A minibinder against a DUF2199 domain-containing protein

The surface that the binder covers on this DUF2199 domain-containing protein from Micromonospora zamorensis is made of a short helix, part of a strand and the loops around them. It is rich in aspartate and glutamate, with aromatic and other hydrophobic side chains among the acids. The 64-residue binder meets it with a loop and two helices. All structures and outcomes here are a structural model's predictions, plausible but untested by experiment.

Target sequence: MCGVPHSGRAPSYRVEYPSMWRAEFVTDERSFLDEEQCVVQMRWFLVRARLVIPLEKRDGDIEWGVWVSLAEPDFERMDEYWLTPGRERQPPFPGVLDSALPGYATPTAGLPVLVHTSPVGIRPTVKVTDTTHELAREQQRGITVSRHEELNCLVRAL

Starting binder sequence: MIELTREFLDEMSEMQPGGRVYFSRRPKSLFERLRNGEKLSPEEREQLRAYLDWKYERFLRALR

Backbone model:
């Protein structure tokens, strides 16, 4: 049972690795992983993004650090402009949510998303585009305080 | 800040390809143009410098 009340803004949670990352890839010349980007065997191209779910009728949100896979050309474009002021005016990039998040009846890994760049120094944000999935509806409408507490307890039990 | 000297450009060319850091085609193209003696615009030169500065630091971290 999650027993400790939490004050302040919603806690953040981040997924440490893309789902296909393996420890032996540290020495693989076709792979790399850091805080912002991951390439797996020149086959998977991923960025860390902020998945934000607003609180309903409240000034606040919950934010998860997730991995999103992109087509290589889109990954390359994000990489080329990584330090370029004004990059946030680019159209969003289609992608696939790689992270499996707790608290959803239907899996979140594999959902289609749009990745929106942010100003330099800020991770991109991600919105789920499959409007039939609960996560997409939560991003659009916001969540109740009760749902927010439920998700926080699930994350802390991990 | 990394200065784009001949020595640095030569060092960076030895890290590509097969290094542990992804290098995008456009910055790579700017890099090769500069190494071949072409003058880049001030804007292009600053773009390349910032990109290489960031990638060089990440490459060094990946070697550890």

Each step makes one or more changes to the baseline, the best design up to that point, and is compared with it. Changes are always in the binder.

The first step is R20K. Arg20, in the binder's loop, hydrogen bonds to the backbone of target Val26. The variant ranks lower and is set aside. The model cannot place it on the target with confidence, so there are no new contacts to read. Lysine keeps the positive charge, which suggests that the longer reach or the hydrogen-bonding geometry of arginine matters here.

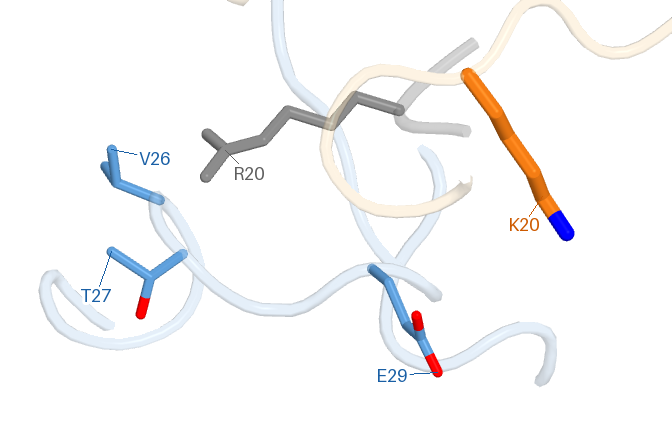
R20K beside target Val26, Thr27 and Glu29, with the old side chain in gray, the new one in orange and target residues in blue. These views use one predicted model apiece and draw its polar contacts as dashes; the text follows the consensus of the predictions, so the two can differ.

F23I changes a residue of the same loop, Phe23, which has no consistent contact with the target. Predicted affinity increases, and Ile23 joins the baseline. The isoleucine only grazes target Asp79, too little to explain the gain. A beta-branched side chain may help hold the loop in shape between Tyr22 and Ser24, both of which face the target.

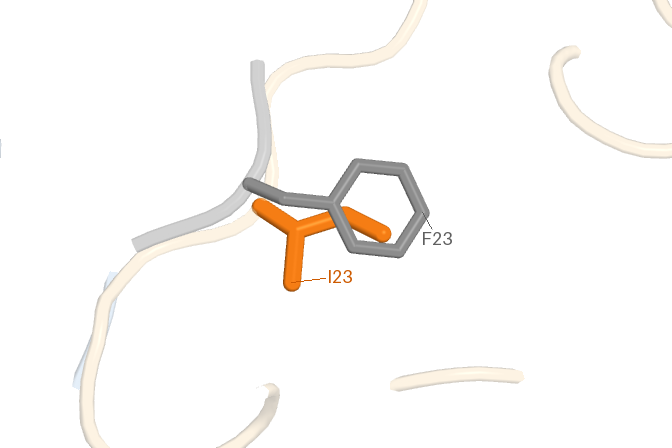
F23I, with no target residue near enough to be drawn.

Y22F+W54Y alters two aromatic residues at once. Binder Tyr22 lies against target Met42, Phe75 and Asp79, while Trp54, in the binder's third helix, rests on target Gln37, Trp82 and Leu83. The pair is expected to give a weaker binder and is not kept. Phe22 touches Phe75, Glu76 and Asp79, and Tyr54 stays against Trp82 and Leu83, adding a hydrogen bond to Trp82. This step alone cannot say which change is responsible.

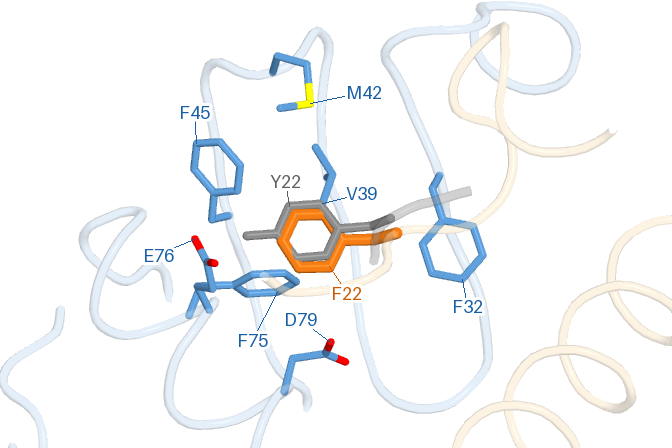
Y22F among target Phe32, Val39, Met42, Phe75, Glu76 and Asp79.

Next, Y22F is made alone, removing only the hydroxyl from the ring that lies against target Met42, Phe75 and Asp79. Predicted affinity decreases sharply, and Tyr22 stays. No reliable complex emerges. The hydroxyl probably suits the acidic edge of this site: Tyr22 hydrogen bonds to target Glu76 in the starting design, although that bond is not seen in the current baseline. Why the loss is milder alongside W54Y is unclear.

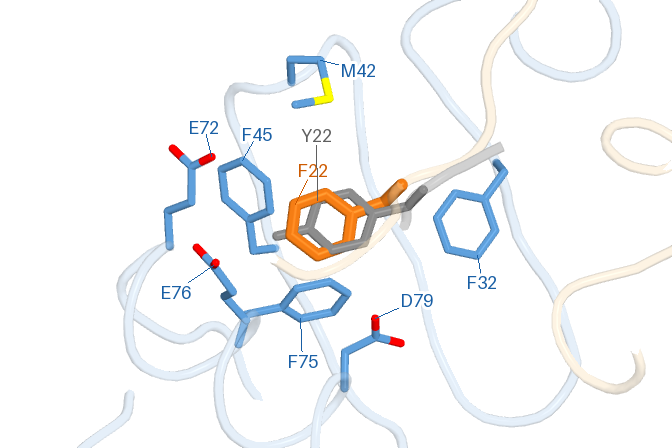
Y22F with target Phe32, Met42, Phe75, Glu76 and Asp79 around it.

W54Y alone replaces the indole that rests on target Gln37, Trp82 and Leu83. The design ranks about the same, so the baseline keeps Trp54. Tyr54 touches Trp82 and Leu83 and hydrogen bonds to Trp82. Elsewhere, binder Tyr22 trades its contact with Asp79 for Val39 and a hydrogen bond to Glu76, binder Gly19 loses a backbone hydrogen bond to Glu29, and binder Ser24 loses touch with Glu76. Gains and losses may simply cancel. Together, the two single changes point to Y22F as the costly half of the earlier pair.

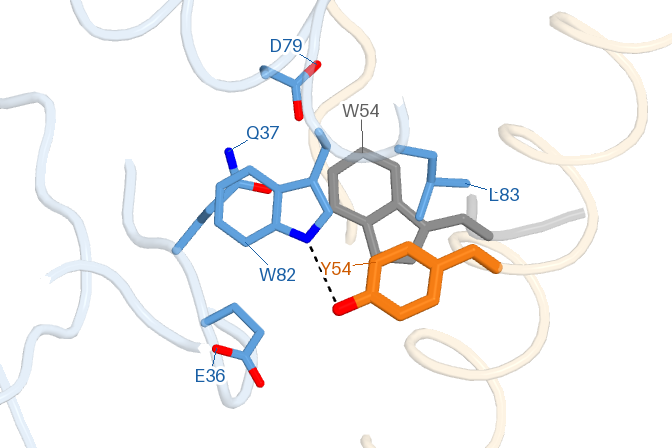
W54Y near target Gln37, Asp79, Trp82 and Leu83.

Y51I acts on the third helix, where binder Tyr51 lies against target Asp79 and hydrogen bonds to it. This variant ranks far lower and is dropped. Its position on the target is uncertain. Isoleucine is shorter than tyrosine and has no side-chain donor for a carboxylate, so it likely supplies neither the bond nor the flat contact of the ring.

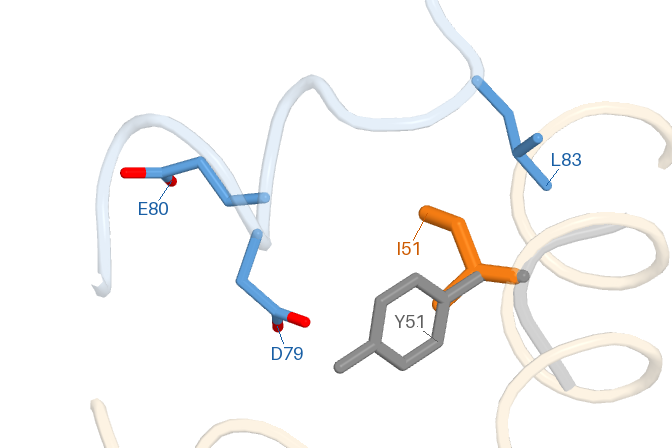
Y51I next to target Asp79, Glu80 and Leu83.

Y22R puts a positive charge in place of the loop tyrosine that touches target Met42, Phe75 and Asp79. A much weaker binder is expected, and the baseline is unchanged. The model finds no convincing way to dock it. Despite the nearby acids, much of this site is hydrophobic. Phenylalanine offers a ring without a donor and arginine offers donors without a ring, so the position appears to need both.

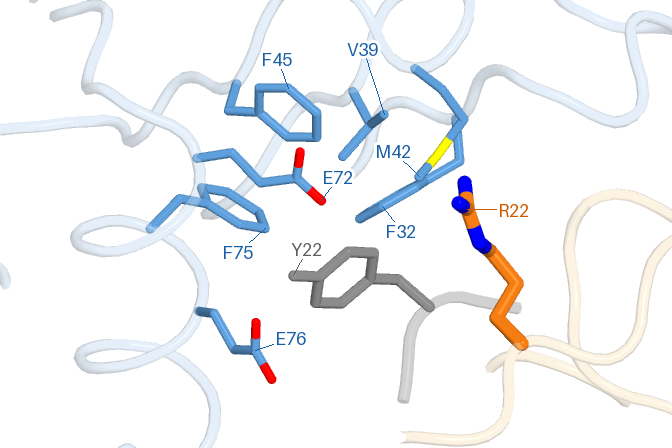
Y22R among target Phe32, Val39, Met42, Phe75 and Glu76.

In R26Q, the binder's second helix gives up Arg26, which leans on target Glu80. Predicted affinity decreases, so the arginine is retained. The variant has no dependable placement. Glutamine is shorter and neutral, and it plausibly loses a general attraction to the glutamate, even though Arg26 is not modelled as forming a salt bridge.

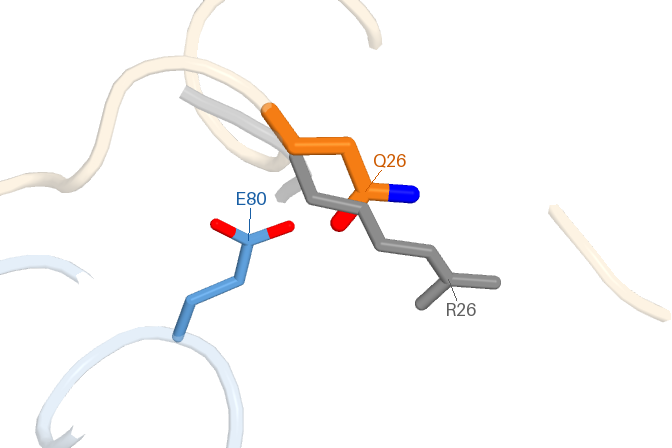
R26Q beside target Glu80.

G19N adds a side chain at binder Gly19, a loop residue whose backbone hydrogen bonds to the backbone of target Glu29. The result ranks far below the baseline and is discarded. The model does not settle on a bound arrangement. Glycine lets a chain turn tightly and pass close to another surface, so a side chain here may crowd the target or distort the loop.

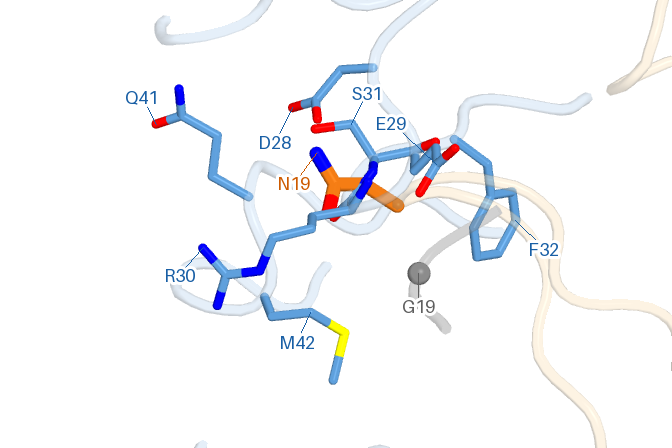
G19N near target Asp28, Glu29, Ser31, Phe32 and Met42.

P17A+G18A changes the end of the binder's first helix. Pro17 makes no lasting target contact, and Gly18 only brushes target Glu29 and Met42. This design is expected to be a stronger binder, and both alanines enter the baseline. Each touches Glu29 only lightly. Farther off, binder Tyr22 gains contact with Val39 and a hydrogen bond to Glu76, and binder Arg58 gains contact with Glu36. The backbone bond from Gly19 to Glu29 and the contact of Trp54 with Gln37 are lost. Alanine favors a helix more than proline or glycine does, so the pair may steady the helix end and reseat the loop. Neither change can be credited separately.

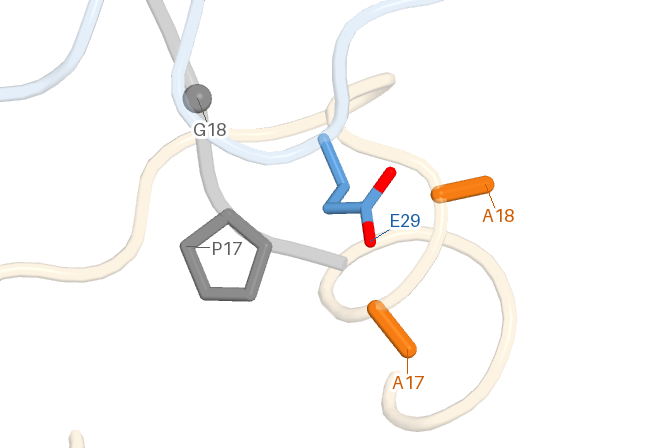
P17A+G18A beside target Glu29.

S24T+R58L touches both the loop and the third helix. Binder Ser24 sits against target Asp79 and hydrogen bonds to it. Binder Arg58 forms a salt bridge with Asp34, hydrogen bonds to Gln37 and contacts Glu36. Predicted affinity decreases steeply, and neither change is kept. The modelled complex is too uncertain to read. Leucine cannot make arginine's polar bonds, and threonine's extra methyl may crowd Asp79; either or both could be the cause.

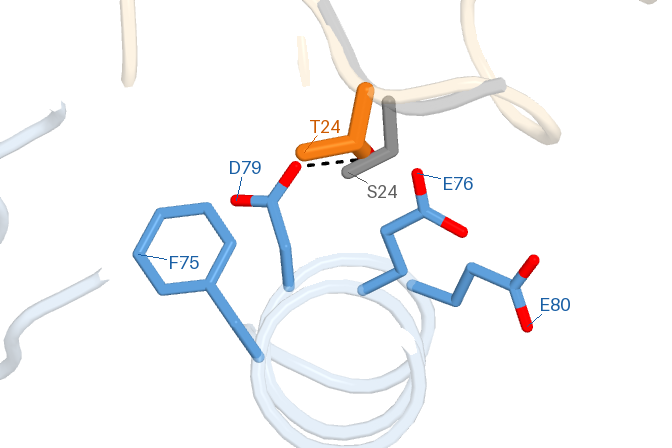
The S24T change with target Phe75, Glu76, Asp79 and Glu80.

G19K+S24R brings long basic side chains into the loop. Binder Gly19 now just skims target Glu29, Ser31 and Phe32, while Ser24 holds its hydrogen bond to Asp79. The variant ranks far lower, leaving the baseline as it is. It cannot be docked with any certainty. The added charge complements the target on paper, but both positions may lack room for it. That reading fits G19N, although the two changes are not separated here.

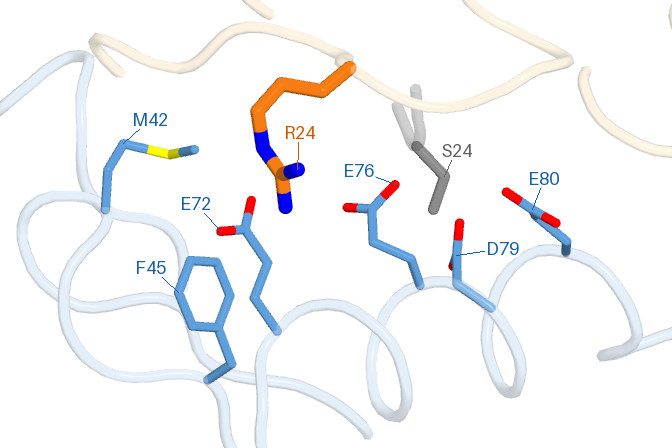
The S24R change near target Glu72, Glu76, Asp79 and Glu80.

Y51R offers target Asp79 a charged partner in place of the tyrosine that lies against it and hydrogen bonds to it. The design is expected to be a far weaker binder and is not carried forward. Arg51 does form a salt bridge with Asp79, bonds to its backbone and touches Glu80. Binder Ser24, however, leaves Asp79 and hydrogen bonds to Glu76, and binder Arg25 loses its backbone bond to Glu76. New contacts from binder Arg26 to Glu76 and from binder Gln47 to the Glu80 backbone evidently do not compensate. With Y51I, this suggests that tyrosine's shape and hydroxyl together let it share Asp79 with Ser24.

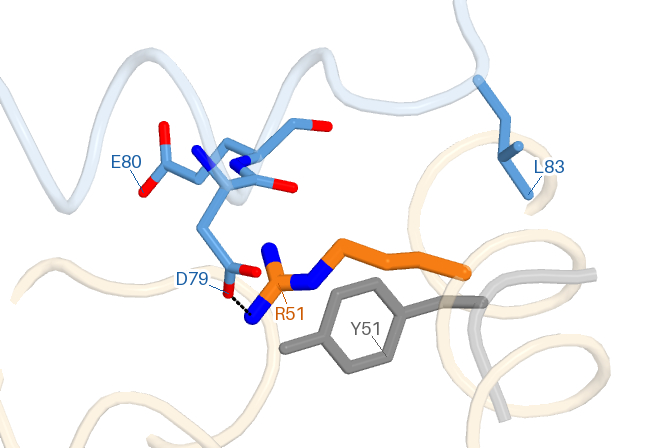
Y51R alongside target Asp79, Glu80 and Leu83.

W54Y returns, now on the baseline carrying Ala17 and Ala18, in which binder Trp54 rests on target Trp82 and Leu83. Predicted affinity increases, and Tyr54 is adopted. As before, the tyrosine keeps both contacts and adds a hydrogen bond to Trp82. This time there is no Gln37 contact to give up and no other contacts shift, which may be why a previously neutral change now pays.

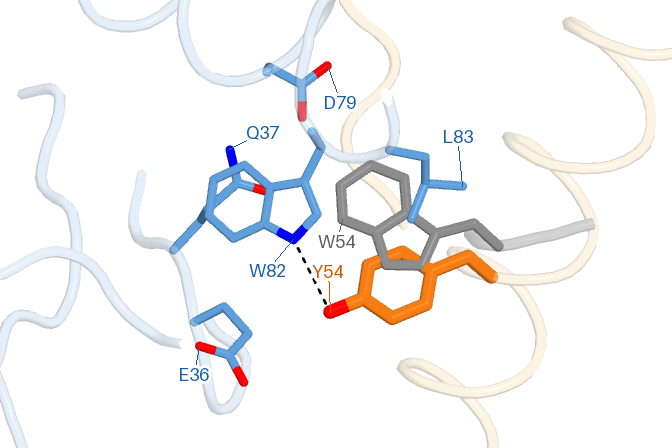
W54Y with target Glu36, Gln37, Trp82 and Leu83 nearby.

A50V+R58E changes two residues of the third helix. Binder Ala50 is in marginal contact with target Leu83, and Arg58 engages Asp34, Glu36 and Gln37. The pair ranks much lower and is rejected. No trustworthy binding mode is found. Glutamate would face acidic neighbors in place of a salt bridge, making repulsion a likely cause. Valine could also contribute, since it is bulkier than alanine and less suited to a helix.

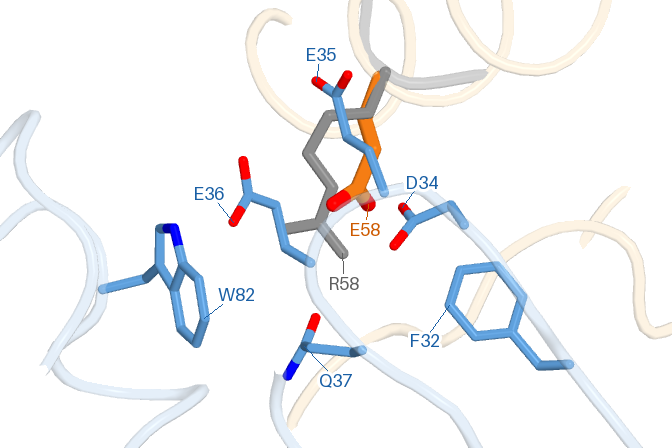
The R58E change near target Asp34, Glu35, Glu36 and Gln37.

K55Y replaces binder Lys55, which spans two parts of the site through a hydrogen bond to target Gln37 and a salt bridge with Asp79. Predicted affinity decreases by a wide margin, so lysine remains. The model is unsure where this variant sits. A stiff, neutral ring cannot form the salt bridge and probably fits poorly where a slender, flexible side chain reaches both partners.

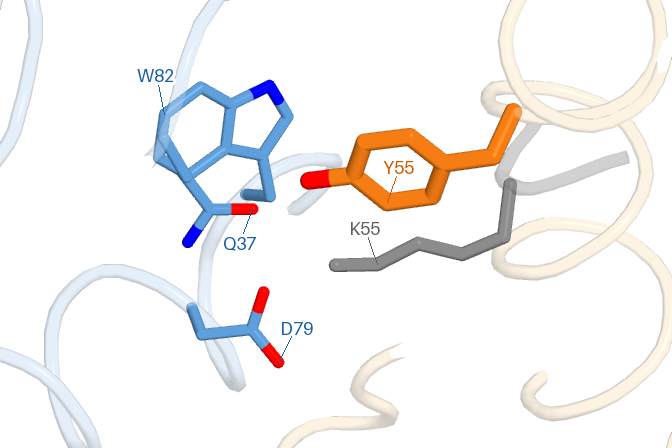
K55Y with target Gln37, Asp79 and Trp82.

R25A trims binder Arg25, at the start of the second helix. Its side chain forms a salt bridge with target Glu76 in the starting design, but the current baseline shows only a hydrogen bond from its backbone to that residue. The variant ranks higher and becomes the baseline. Ala25 preserves the backbone bond, while binder Tyr22 loses some close contact with Glu76. The contacts do not account for the gain; alanine may steady the helix while removing a flexible side chain that contributes little.

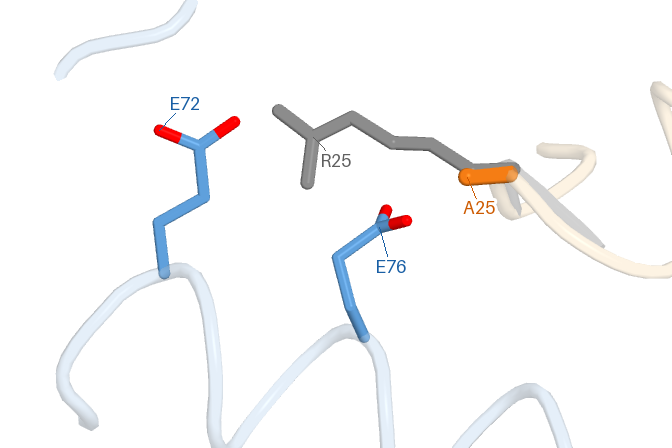
R25A next to target Glu72 and Glu76.

That design is the best overall. It carries P17A+G18A+F23I+R25A+W54Y, ranks far higher than the starting binder and has a confidently predicted interface.

Final binder sequence: MIELTREFLDEMSEMQAAGRVYISARPKSLFERLRNGEKLSPEEREQLRAYLDYKYERFLRALR

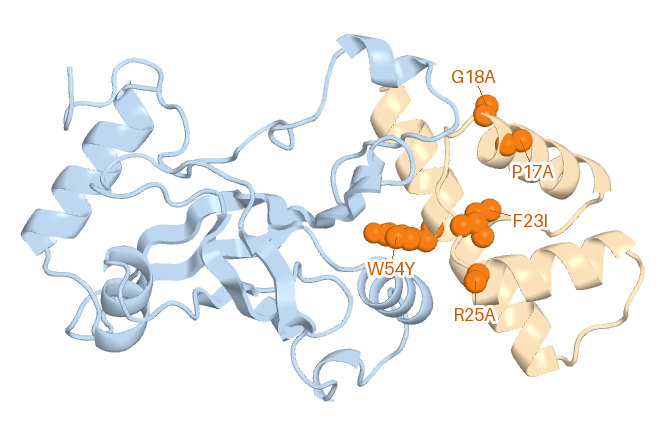
The whole final complex, with the target in pale blue, the binder in pale orange and side chains that differ from the start as orange spheres.

The predictions favor a binder that surrounds target Asp79 with well-fitted partners: the small hydroxyl side chain of Ser24, the ring and hydroxyl of Tyr51, and the charge of Lys55, which also reaches Gln37. Binder position 22 calls for tyrosine, with its ring against target Phe32, Val39 and Phe75 and a hydrogen bond to Glu76. Position 54 suits an aromatic side chain over target Trp82 and Leu83, with tyrosine preferred in the later baseline. Around these, binder arginines meet target acids: Arg26 at Glu80, Arg58 at Asp34 and Glu36, and Arg61, never varied, in a salt bridge with Glu35. Support for Ser24 and Arg58 comes from their contacts and from paired changes only.

Away from the main side-chain contacts, the predictions favor alanines at binder positions 17 and 18 together, isoleucine at 23, and alanine at 25, where the backbone makes the bond. They argue against adding a side chain at Gly19, swapping Arg20 for lysine, replacing Tyr22 or Tyr51, and removing the charge of Arg26, Lys55 or, probably, Arg58. Acidic as this surface is, the model does not reward extra positive charge where it displaces a residue that already fits.